# Reading an antibody interface on a sulfur carrier protein

The surface this antibody covers is a patch of hydrophobic strand residues, bordered by loops and a short stretch of helix that carry charged side chains. It belongs to the target, a bacterial molybdopterin synthase sulfur carrier subunit.

Target sequence: MAVAIAVRVRLFARLREVAGTETEALRVPPGSTLAEVYDTLCGKHPALPHRESVRSALNQEFADWSATVAEGDEVAFIPPVSGGLRCATT

Starting antibody Fv: VH: EVQLVESGGGLVQPGRSLTLSCGASGFTVSDHAMHWVRQAPGKGLEWVSGIYPYGDRTGYADSVKGRFIISRDNAKNSLYLHMRSLTAEDTALYYCAKIALFPSPSDGNKDYWGQGTLVTVSS VL: QSVLTQPPSVSAAPGQKVAISCSGSTSDDDDFLVSWYQQFPGTAPKLLLYDNDKRPSGIPDRFSGSKSGTSATLGITGLQTGDEAVYFCSTVDSTTELILFGGGTKLTVL

Structure prediction before any mutation:
Amino acid sequence: MAVAIAVRVRLFARLREVAGTETEALRVPPGSTLAEVYDTLCGKHPALPHRESVRSALNQEFADWSATVAEGDEVAFIPPVSGGLRCATT
Amino acid sequence: EVQLVESGGGLVQPGRSLTLSCGASGFTVSDHAMHWVRQAPGKGLEWVSGIYPYGDRTGYADSVKGRFIISRDNAKNSLYLHMRSLTAEDTALYYCAKIALFPSPSDGNKDYWGQGTLVTVSS
Amino acid sequence: QSVLTQPPSVSAAPGQKVAISCSGSTSDDDDFLVSWYQQFPGTAPKLLLYDNDKRPSGIPDRFSGSKSGTSATLGITGLQTGDEAVYFCSTVDSTTELILFGGGTKLTVL
């Protein structure tokens, strides 16, 4: 019987528009990675792009997709800023 | 309540070294990304360097890479900028700053800036 | 190259309005988050707007922001002589993780 942890997800720019919200509270298994948080979010918002066209951040710092989250963490997902084309737009 | 106080600026000859300090109160420096931003007299803001809590990751502007080293001392709750091989182009007011990557309405994610310490590089 | 371009100066009379542009070198499909800073002479920069158009507590609503494609705009209405300052746009380049500042726009209120 796993006790889920709560994280606060912030979505920016195009991701905010696609999901229809700037923020989302998620409950995820303990030990979840940023990748698994995003996958959970994609289950709720299937129009979100694949992770390769998204940057992730944990508690105000850009972080690798393998970084683990803890209870009460703030997670942010943003599209790339610099000059590249988005690879997974709808 | 949050306070950032820079020190260590002054007049220095080209080619010399200087270390800037930033003492922080009201928050724990090691929990946050911390930055040095400089402003040459009459000019704009230039991000110089940052240090991030996870993994002690550091970043540098191209103009200072290889010459400047950012560091922190968790016991003293302080941030440092070690500057070597100074040139006239390094003359500026140097700010210590806590810059939120994603500012928010909550008080915990606001930007905080010191008042700066002046470095003048001149023969 | 990632550069934020601002006009070097703008001016307007008290009570009028002004717009200050900030242009990035990105494609039309790219999104970026722009912050705006206000700096009075002899003081540290102050965060004025974030997330393109959001105001921190204590910033009056006559300061507004907008973004269209690769361009962001700071709008100031009801200009006061106390608004005379330098205004900087800023963004975080999510690829390089560097912070970028525009060159700054000096606002003169005459």
């Amino acid at each position: 019987m796993a006790v889920a942890i709560a994280v606060r997800v912030r979505l920016f720019a195009r991701l905010r528009e696609v999901a229809g919200t700037e923020t989302e509270a998620l409950r995820v298994p303990p030990g979840s990675t940023l990748a698994e948080v995003y996958d959970t979010l994609c289950g709720k918002h299937p129009a979100l792009p694949h992770r390769e066209s998204v940057r992730s951040a944990l508690n105000q710092e850009f972080a690798d997709w393998s970084a683990t989250v803890a209870e009460g963490d703030e997670v942010a997902f943003i599209p790339p800023v610099s000059g590249g084309l988005r690879c997974a737009t709808t | 309540e949050v306070q950032l106080v820079e020190s260590g600026g002054g007049l220095v000859q080209p080619g010399r070294s200087l270390t800037l300090s930033c003492g922080a109160s009201g928050f724990t420096v090691s929990d946050h990304a911390m930055h040095w931003v400089r402003q040459a007299p009459g000019k704009g803001l230039e991000w110089v360097s940052g240090i991030y809590p996870y993994g002690d990751r550091t970043g540098y502007a191209d103009s200072v890479k290889g010459r400047f080293i950012i560091s922190r001392d968790n016991a003293k709750n302080s941030l440092y900028l070690h500057m070597r091989s100074l040139t006239a182009e390094d003359t500026a007011l140097y700010y210590c700053a806590k810059i939120a990557l994603f500012p928010s309405p909550s008080d915990g994610n606001k930007d905080y800036w010191g008042q700066g310490t002046l470095v003048t590089v001149s023969s | 190259q990632s550069v934020l371009t601002q006009p070097p100066s703008v001016s307007a009379a008290p009570g009028q309005k002004v717009a200050i542009s900030c242009s990035g070198s990105t494609s039309d499909d790219d999104d970026f988050l722009v912050s705006w800073y206000q700096q009075f002479p002899g003081t540290a920069p102050k965060l004025l707007l974030y997330d393109n158009d959001k105001r921190p507590s204590g910033i009056p609503d006559r300061f507004s922001g907008s973004k269209s494609g690769t361009s962001a705009t700071l709008g100031i209405t009801g200009l006061q002589t106390g608004d005379e300052a330098v205004y900087f746009c800023s963004t975080v380049d999510s690829t390089t993780e560097l912070i970028l500042f525009g060159g700054g726009t000096k606002l003169t209120v005459l």

Every structure here is computed, and every verdict on binding comes from a prediction rather than a measurement. H: and L: mark the binder's heavy and light chains, each numbered sequentially; residues without a prefix are the target's. Each round makes its swaps on the running best, initially the starting design.

## Round 1

Q: H:L101 in CDR-H3 packs against Q60, E61 and F62, with a backbone hydrogen bond to Q60. L:L33 in CDR-L1 rests on F12. What do H:L101->F and L:L33->F do?

A: The variant scores below the running best and is dropped. Its placement on the target is uncertain, so new contacts cannot be read. Either ring may be too bulky for a space that suits leucine.

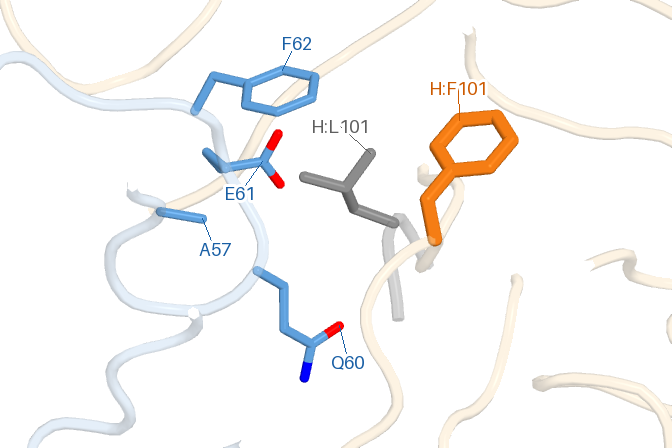
H:L101->F near Q60, E61 and F62, with the old side chain gray, the new one orange and target residues blue. Only one of the repeated predictions is pictured each time, with dashes for its possible hydrogen bonds; a bond that most other predictions lack is treated as absent in the text.

## Round 2

Q: H:Y52 in CDR-H2 lies against E61. H:F102 in CDR-H3 contacts F12, A57, Q60, A76 and I78, and its backbone hydrogen-bonds to R10 and Q60. How do H:Y52->T and H:F102->I fare?

A: The predicted effect is strongly negative, and neither swap is kept. No reliable binding geometry emerges. Threonine may be too short to replace the tyrosine's packing, but this pairing cannot tell us whether isoleucine is harmful.

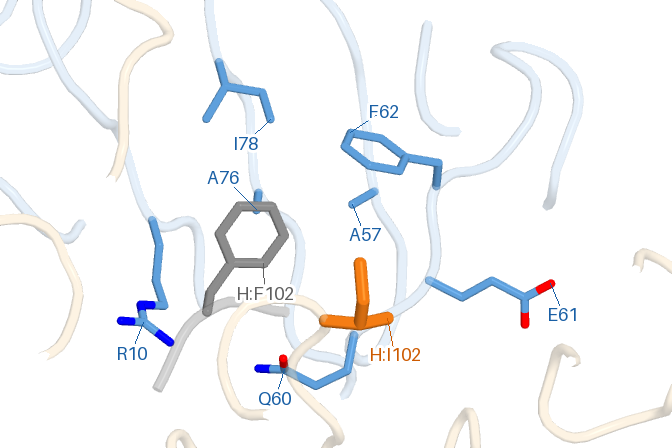
H:F102->I overlaid on the earlier pose, near R10, A57, Q60, A76 and I78.

## Round 3

Q: L:D51 in CDR-L2 touches F12 and forms a salt bridge with R16, close to the like-charged E22. L:D30 and L:D93 have no steady target contacts. What follows from L:D30->S, L:D51->S and L:D93->Y?

A: This is expected to be a much weaker binder, so the running best stands. The complex is too uncertain to inspect. Serine cannot supply the charge that pairs with R16, a plausible cost, although two other acids disappear with it.

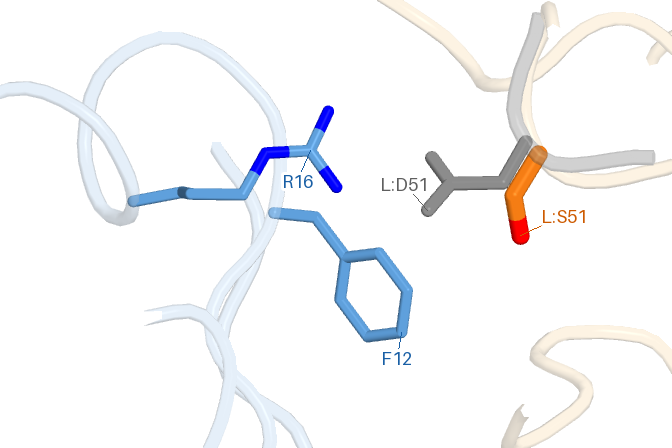
L:D51->S overlaid on the earlier pose, beside F12 and R16.

## Round 4

Q: H:S104 in CDR-H3 grazes R10, while L:E97 in CDR-L3 pairs with R55 and packs against F62. What happens with H:S104->R and L:E97->R?

A: The design scores below the running best and is set aside. Its docking is unresolved. Both swaps put positive charge near a target arginine, so repulsion is a reasonable suspect.

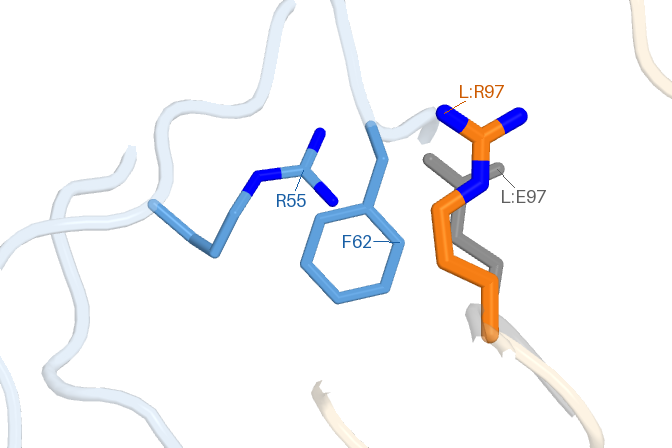
L:E97->R overlaid on the earlier pose, beside R55 and F62.

## Round 5

Q: H:L101 lies along Q60, E61 and F62, and H:S104 just reaches R10. What is the effect of H:L101->D with H:S104->A?

A: A much weaker binder is predicted, and the pair is discarded. There is no dependable model of its contacts. Aspartate would trade hydrophobic packing for a negative charge near E61, while alanine removes a hydroxyl that could make hydrogen bonds.

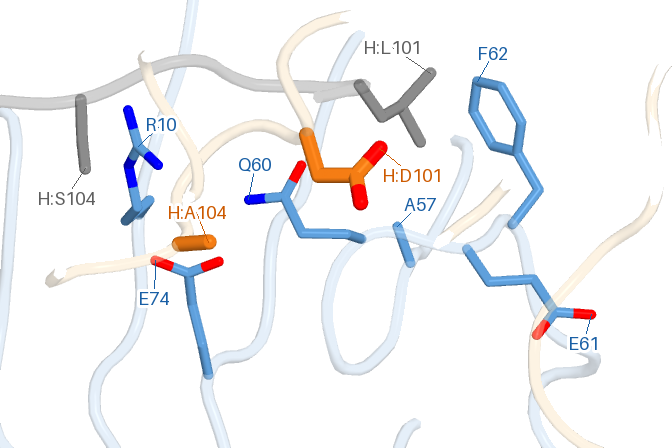
H:L101->D and H:S104->A overlaid on the earlier pose, near R10, Q60, E61, F62 and E74.

## Round 6

Q: H:S104 brushes R10; L:T26 in CDR-L1 and L:T91 in CDR-L3 have no regular target partner. Where do H:S104->L, L:T26->S and L:T91->S leave the design?

A: It scores far below the running best, which stays. The prediction settles on no clear arrangement, and the old contacts explain little. H:104 may prefer a small polar residue, or the threonines may support their loops.

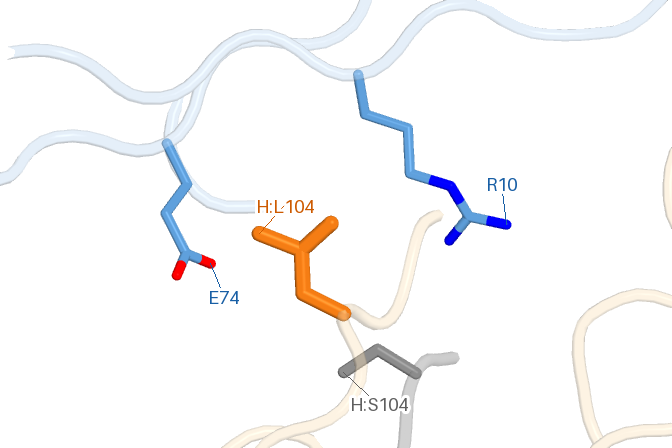
H:S104->L near R10 and E74.

## Round 7

Q: L:D93 makes no lasting contact, whereas L:E97 meets both R55 and F62. How do L:D93->N and L:E97->M perform?

A: Their predicted effect is large and negative, so both are left behind. The binder cannot be placed with confidence. Methionine could still pack against F62 but cannot form a salt bridge with R55, which suggests that the charge matters.

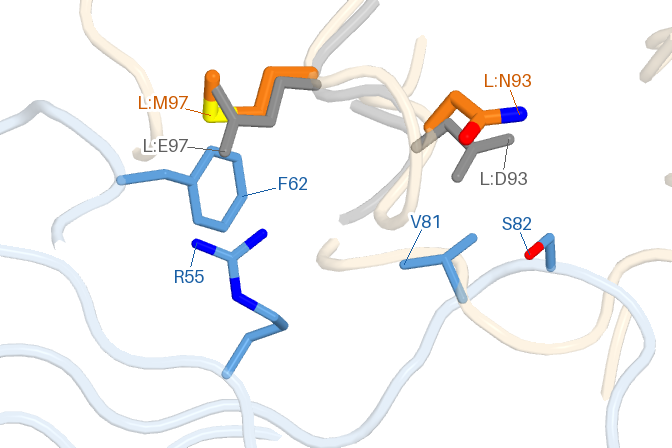
L:E97->M and L:D93->N overlaid on the earlier pose, near R55, F62, V81 and S82.

## Round 8

Q: L:L33 and L:D51 both touch F12, L:D51 also pairs with R16, and L:T91 has no steady contact. What comes of L:L33->F, L:D51->E and L:T91->I?

A: The variant is expected to be a weaker binder and goes no further. Its interface remains uncertain. Glutamate preserves the charge but adds length, and together with the new ring it may crowd F12.

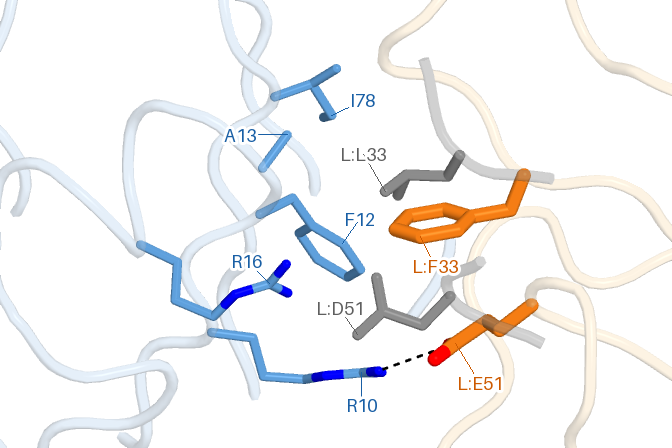
L:D51->E and L:L33->F around F12, A13, R16 and I78.

## Round 9

Q: H:P53 in CDR-H2 skims E61, and H:F102 covers the hydrophobic patch. L:K54 in CDR-L2 pairs with E22, near the like-charged R16. What about H:P53->L, H:F102->G and L:K54->P?

A: Together they score far below the running best, and none is retained. No trustworthy complex results. Glycine would leave the patch uncovered and proline would forfeit the E22 salt bridge; either could account for the drop.

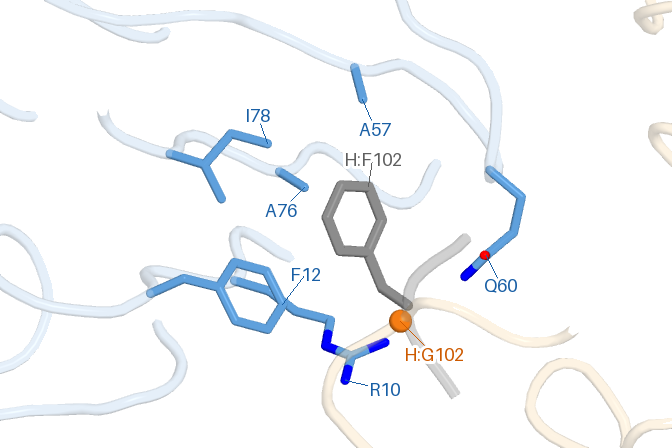
H:F102->G overlaid on the earlier pose, facing R10, F12, A57, Q60, A76 and I78.

## Round 10

Q: H:P53 makes only glancing contact with E61, and L:L33 packs against F12. What do H:P53->K and L:L33->I bring?

A: The predicted effect is strongly positive, and this becomes the running best. H:K53 packs against E61 and makes a backbone hydrogen bond to it, while L:I33 stays on F12. Elsewhere, H:A33 gains contact with E61 and H:N109 hydrogen-bonds to E74. The H:R57 salt bridge to E61 and the H:F102 packing on Q60 are lost.

Unlike proline, lysine has a backbone NH to donate, which may explain the new bond. Isoleucine may also fit F12 better, so the credit cannot be divided.

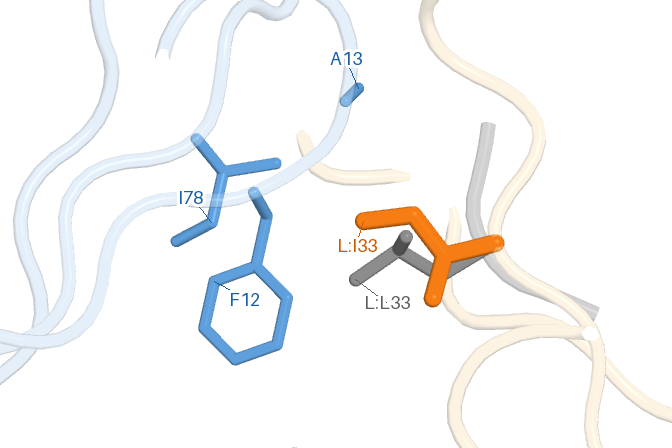
L:L33->I beside F12, A13 and I78.

## Round 11

Q: H:Y54 in CDR-H2 now has no steady contact. L:S94 in CDR-L3 packs against R55 and F62, with a backbone hydrogen bond to R55. How do H:Y54->R and L:S94->T compare?

A: The variant scores above the running best and replaces it. L:T94 keeps the serine's contacts and also reaches I78, while H:R54 finds no consistent partner. Threonine's extra methyl group plausibly improves packing, though an indirect contribution from arginine remains possible.

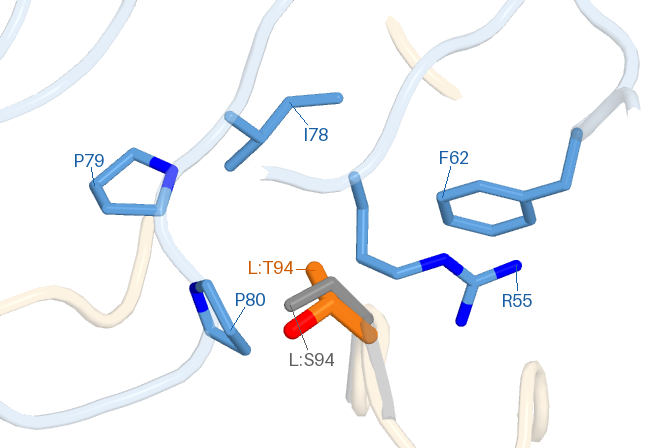
L:S94->T among R55, F62, I78, P79 and P80.

## Round 12

Q: H:A33 in CDR-H1 sits against E61, and L:K54 pairs with E22 near R16. What results from H:A33->D and L:K54->P?

A: Expect a much weaker binder; the running best is unchanged. The model offers no firm placement. Aspartate probably repels E61, and proline again removes the partner of E22 and may distort its loop.

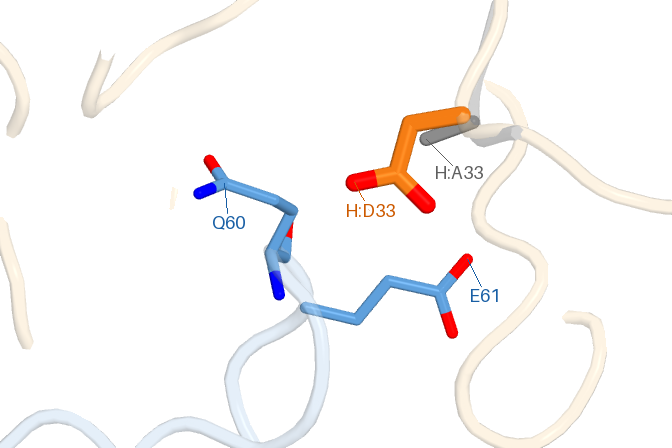
H:A33->D overlaid on the earlier pose, beside Q60 and E61.

## Round 13

Q: H:Y52 now packs against E61 and F62 and hydrogen-bonds to the F62 backbone. L:D28 in CDR-L1 lightly touches P80 and V81. What do H:Y52->K and L:D28->I change?

A: The predicted effect is negative, so neither carries forward. H:K52 keeps the E61 contact and the hydrogen bond but loses the F62 packing, and L:I28 has no steady contact. L:I33 gains I78, L:D51 bonds to the A13 backbone and L:D53 pairs with R16, while L:D31 loses A13 and L:T94 loses I78.

New contacts evidently do not guarantee a better prediction. Taken with round 2, this suggests that the tyrosine ring is useful.

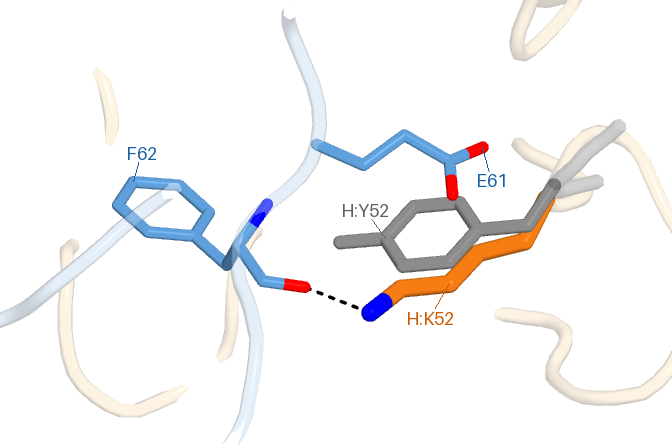
H:Y52->K beside E61 and F62.

## Round 14

Q: H:S104 grazes R10 and E74. L:D31 in CDR-L1 touches A13 and P79 and pairs with R14, while L:E97 engages R55 and F62. How do H:S104->N, L:D31->M and L:E97->Q fare?

A: The design scores far below the running best and is dropped. Its contacts cannot be assigned reliably. Neutralizing the partners of both R14 and R55 is the likeliest cost, though asparagine may contribute.

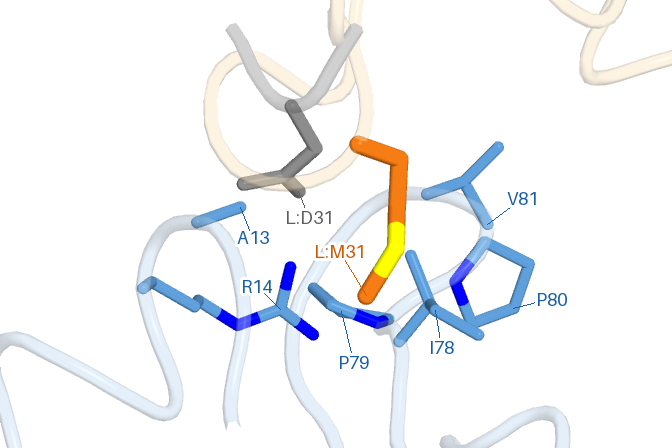
L:D31->M overlaid on the earlier pose, near A13, R14, P79 and V81.

## Round 15

Q: H:A33 touches E61. H:F102 packs against F12, A57, F62, A76 and I78, with backbone hydrogen bonds to R10 and Q60. L:L98 in CDR-L3 has no steady contact. What follows from H:A33->I, H:F102->I and L:L98->R?

A: A stronger binder is predicted, and all three swaps enter the running best. H:I33 stays against E61, and L:R98 makes no regular contact. H:I102 packs against F12, A57, Q60, F62 and I78, keeping the Q60 hydrogen bond but giving up R10 and A76. H:K53 gains a hydrogen bond to the N59 backbone, H:P103 reaches F12 and H:S104 reaches Q60, while H:L101 loses its backbone bond to Q60.

The smaller hydrophobic residue may let CDR-H3 settle differently. H:F102->I also appeared in round 2, so that loss may reflect H:Y52->T or the different background.

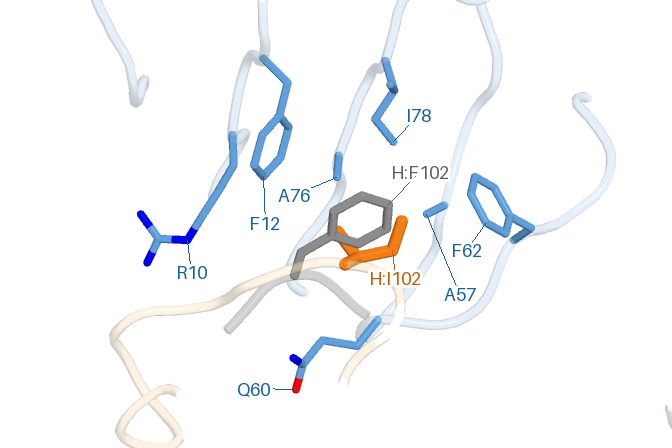
H:F102->I among R10, F12, A57, Q60, F62, A76 and I78.

## The overall best

The round 15 design scores far above the start and has a confidently predicted interface. It carries H:A33->I, H:P53->K, H:Y54->R, H:F102->I, L:L33->I, L:S94->T and L:L98->R.

Final sequences: VH: EVQLVESGGGLVQPGRSLTLSCGASGFTVSDHIMHWVRQAPGKGLEWVSGIYKRGDRTGYADSVKGRFIISRDNAKNSLYLHMRSLTAEDTALYYCAKIALIPSPSDGNKDYWGQGTLVTVSS VL: QSVLTQPPSVSAAPGQKVAISCSGSTSDDDDFIVSWYQQFPGTAPKLLLYDNDKRPSGIPDRFSGSKSGTSATLGITGLQTGDEAVYFCSTVDTTTERILFGGGTKLTVL

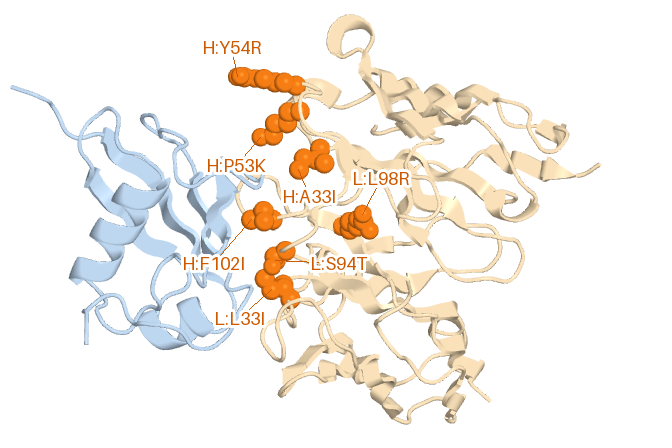
The whole final complex, with the target pale blue, the binder pale orange and side chains that differ from the start as orange spheres.

## What this target wants

The predictions favor medium-sized hydrophobic side chains at the center: H:I102 over F12, A57, F62 and I78, L:I33 on F12, and H:L101 and L:V92 on F62. Around E61 they favor packing from H:I33 and H:Y52, with H:K53 supplying a backbone hydrogen bond. Small hydroxyl-bearing residues suit L:94, where threonine meets R55 and F62, and H:104, where serine ends up bonded to E74.

At the rim they favor complementary charges: L:D31 for R14, L:D51 for R16, L:E97 for R55 and L:K54 for E22.

They disfavor breaking those pairs, placing acids near E61, putting phenylalanine at H:101 or L:33, replacing H:Y52 or H:S104, and stripping the side chain from H:102. Because every swap came with others, each preference is an inference from combinations.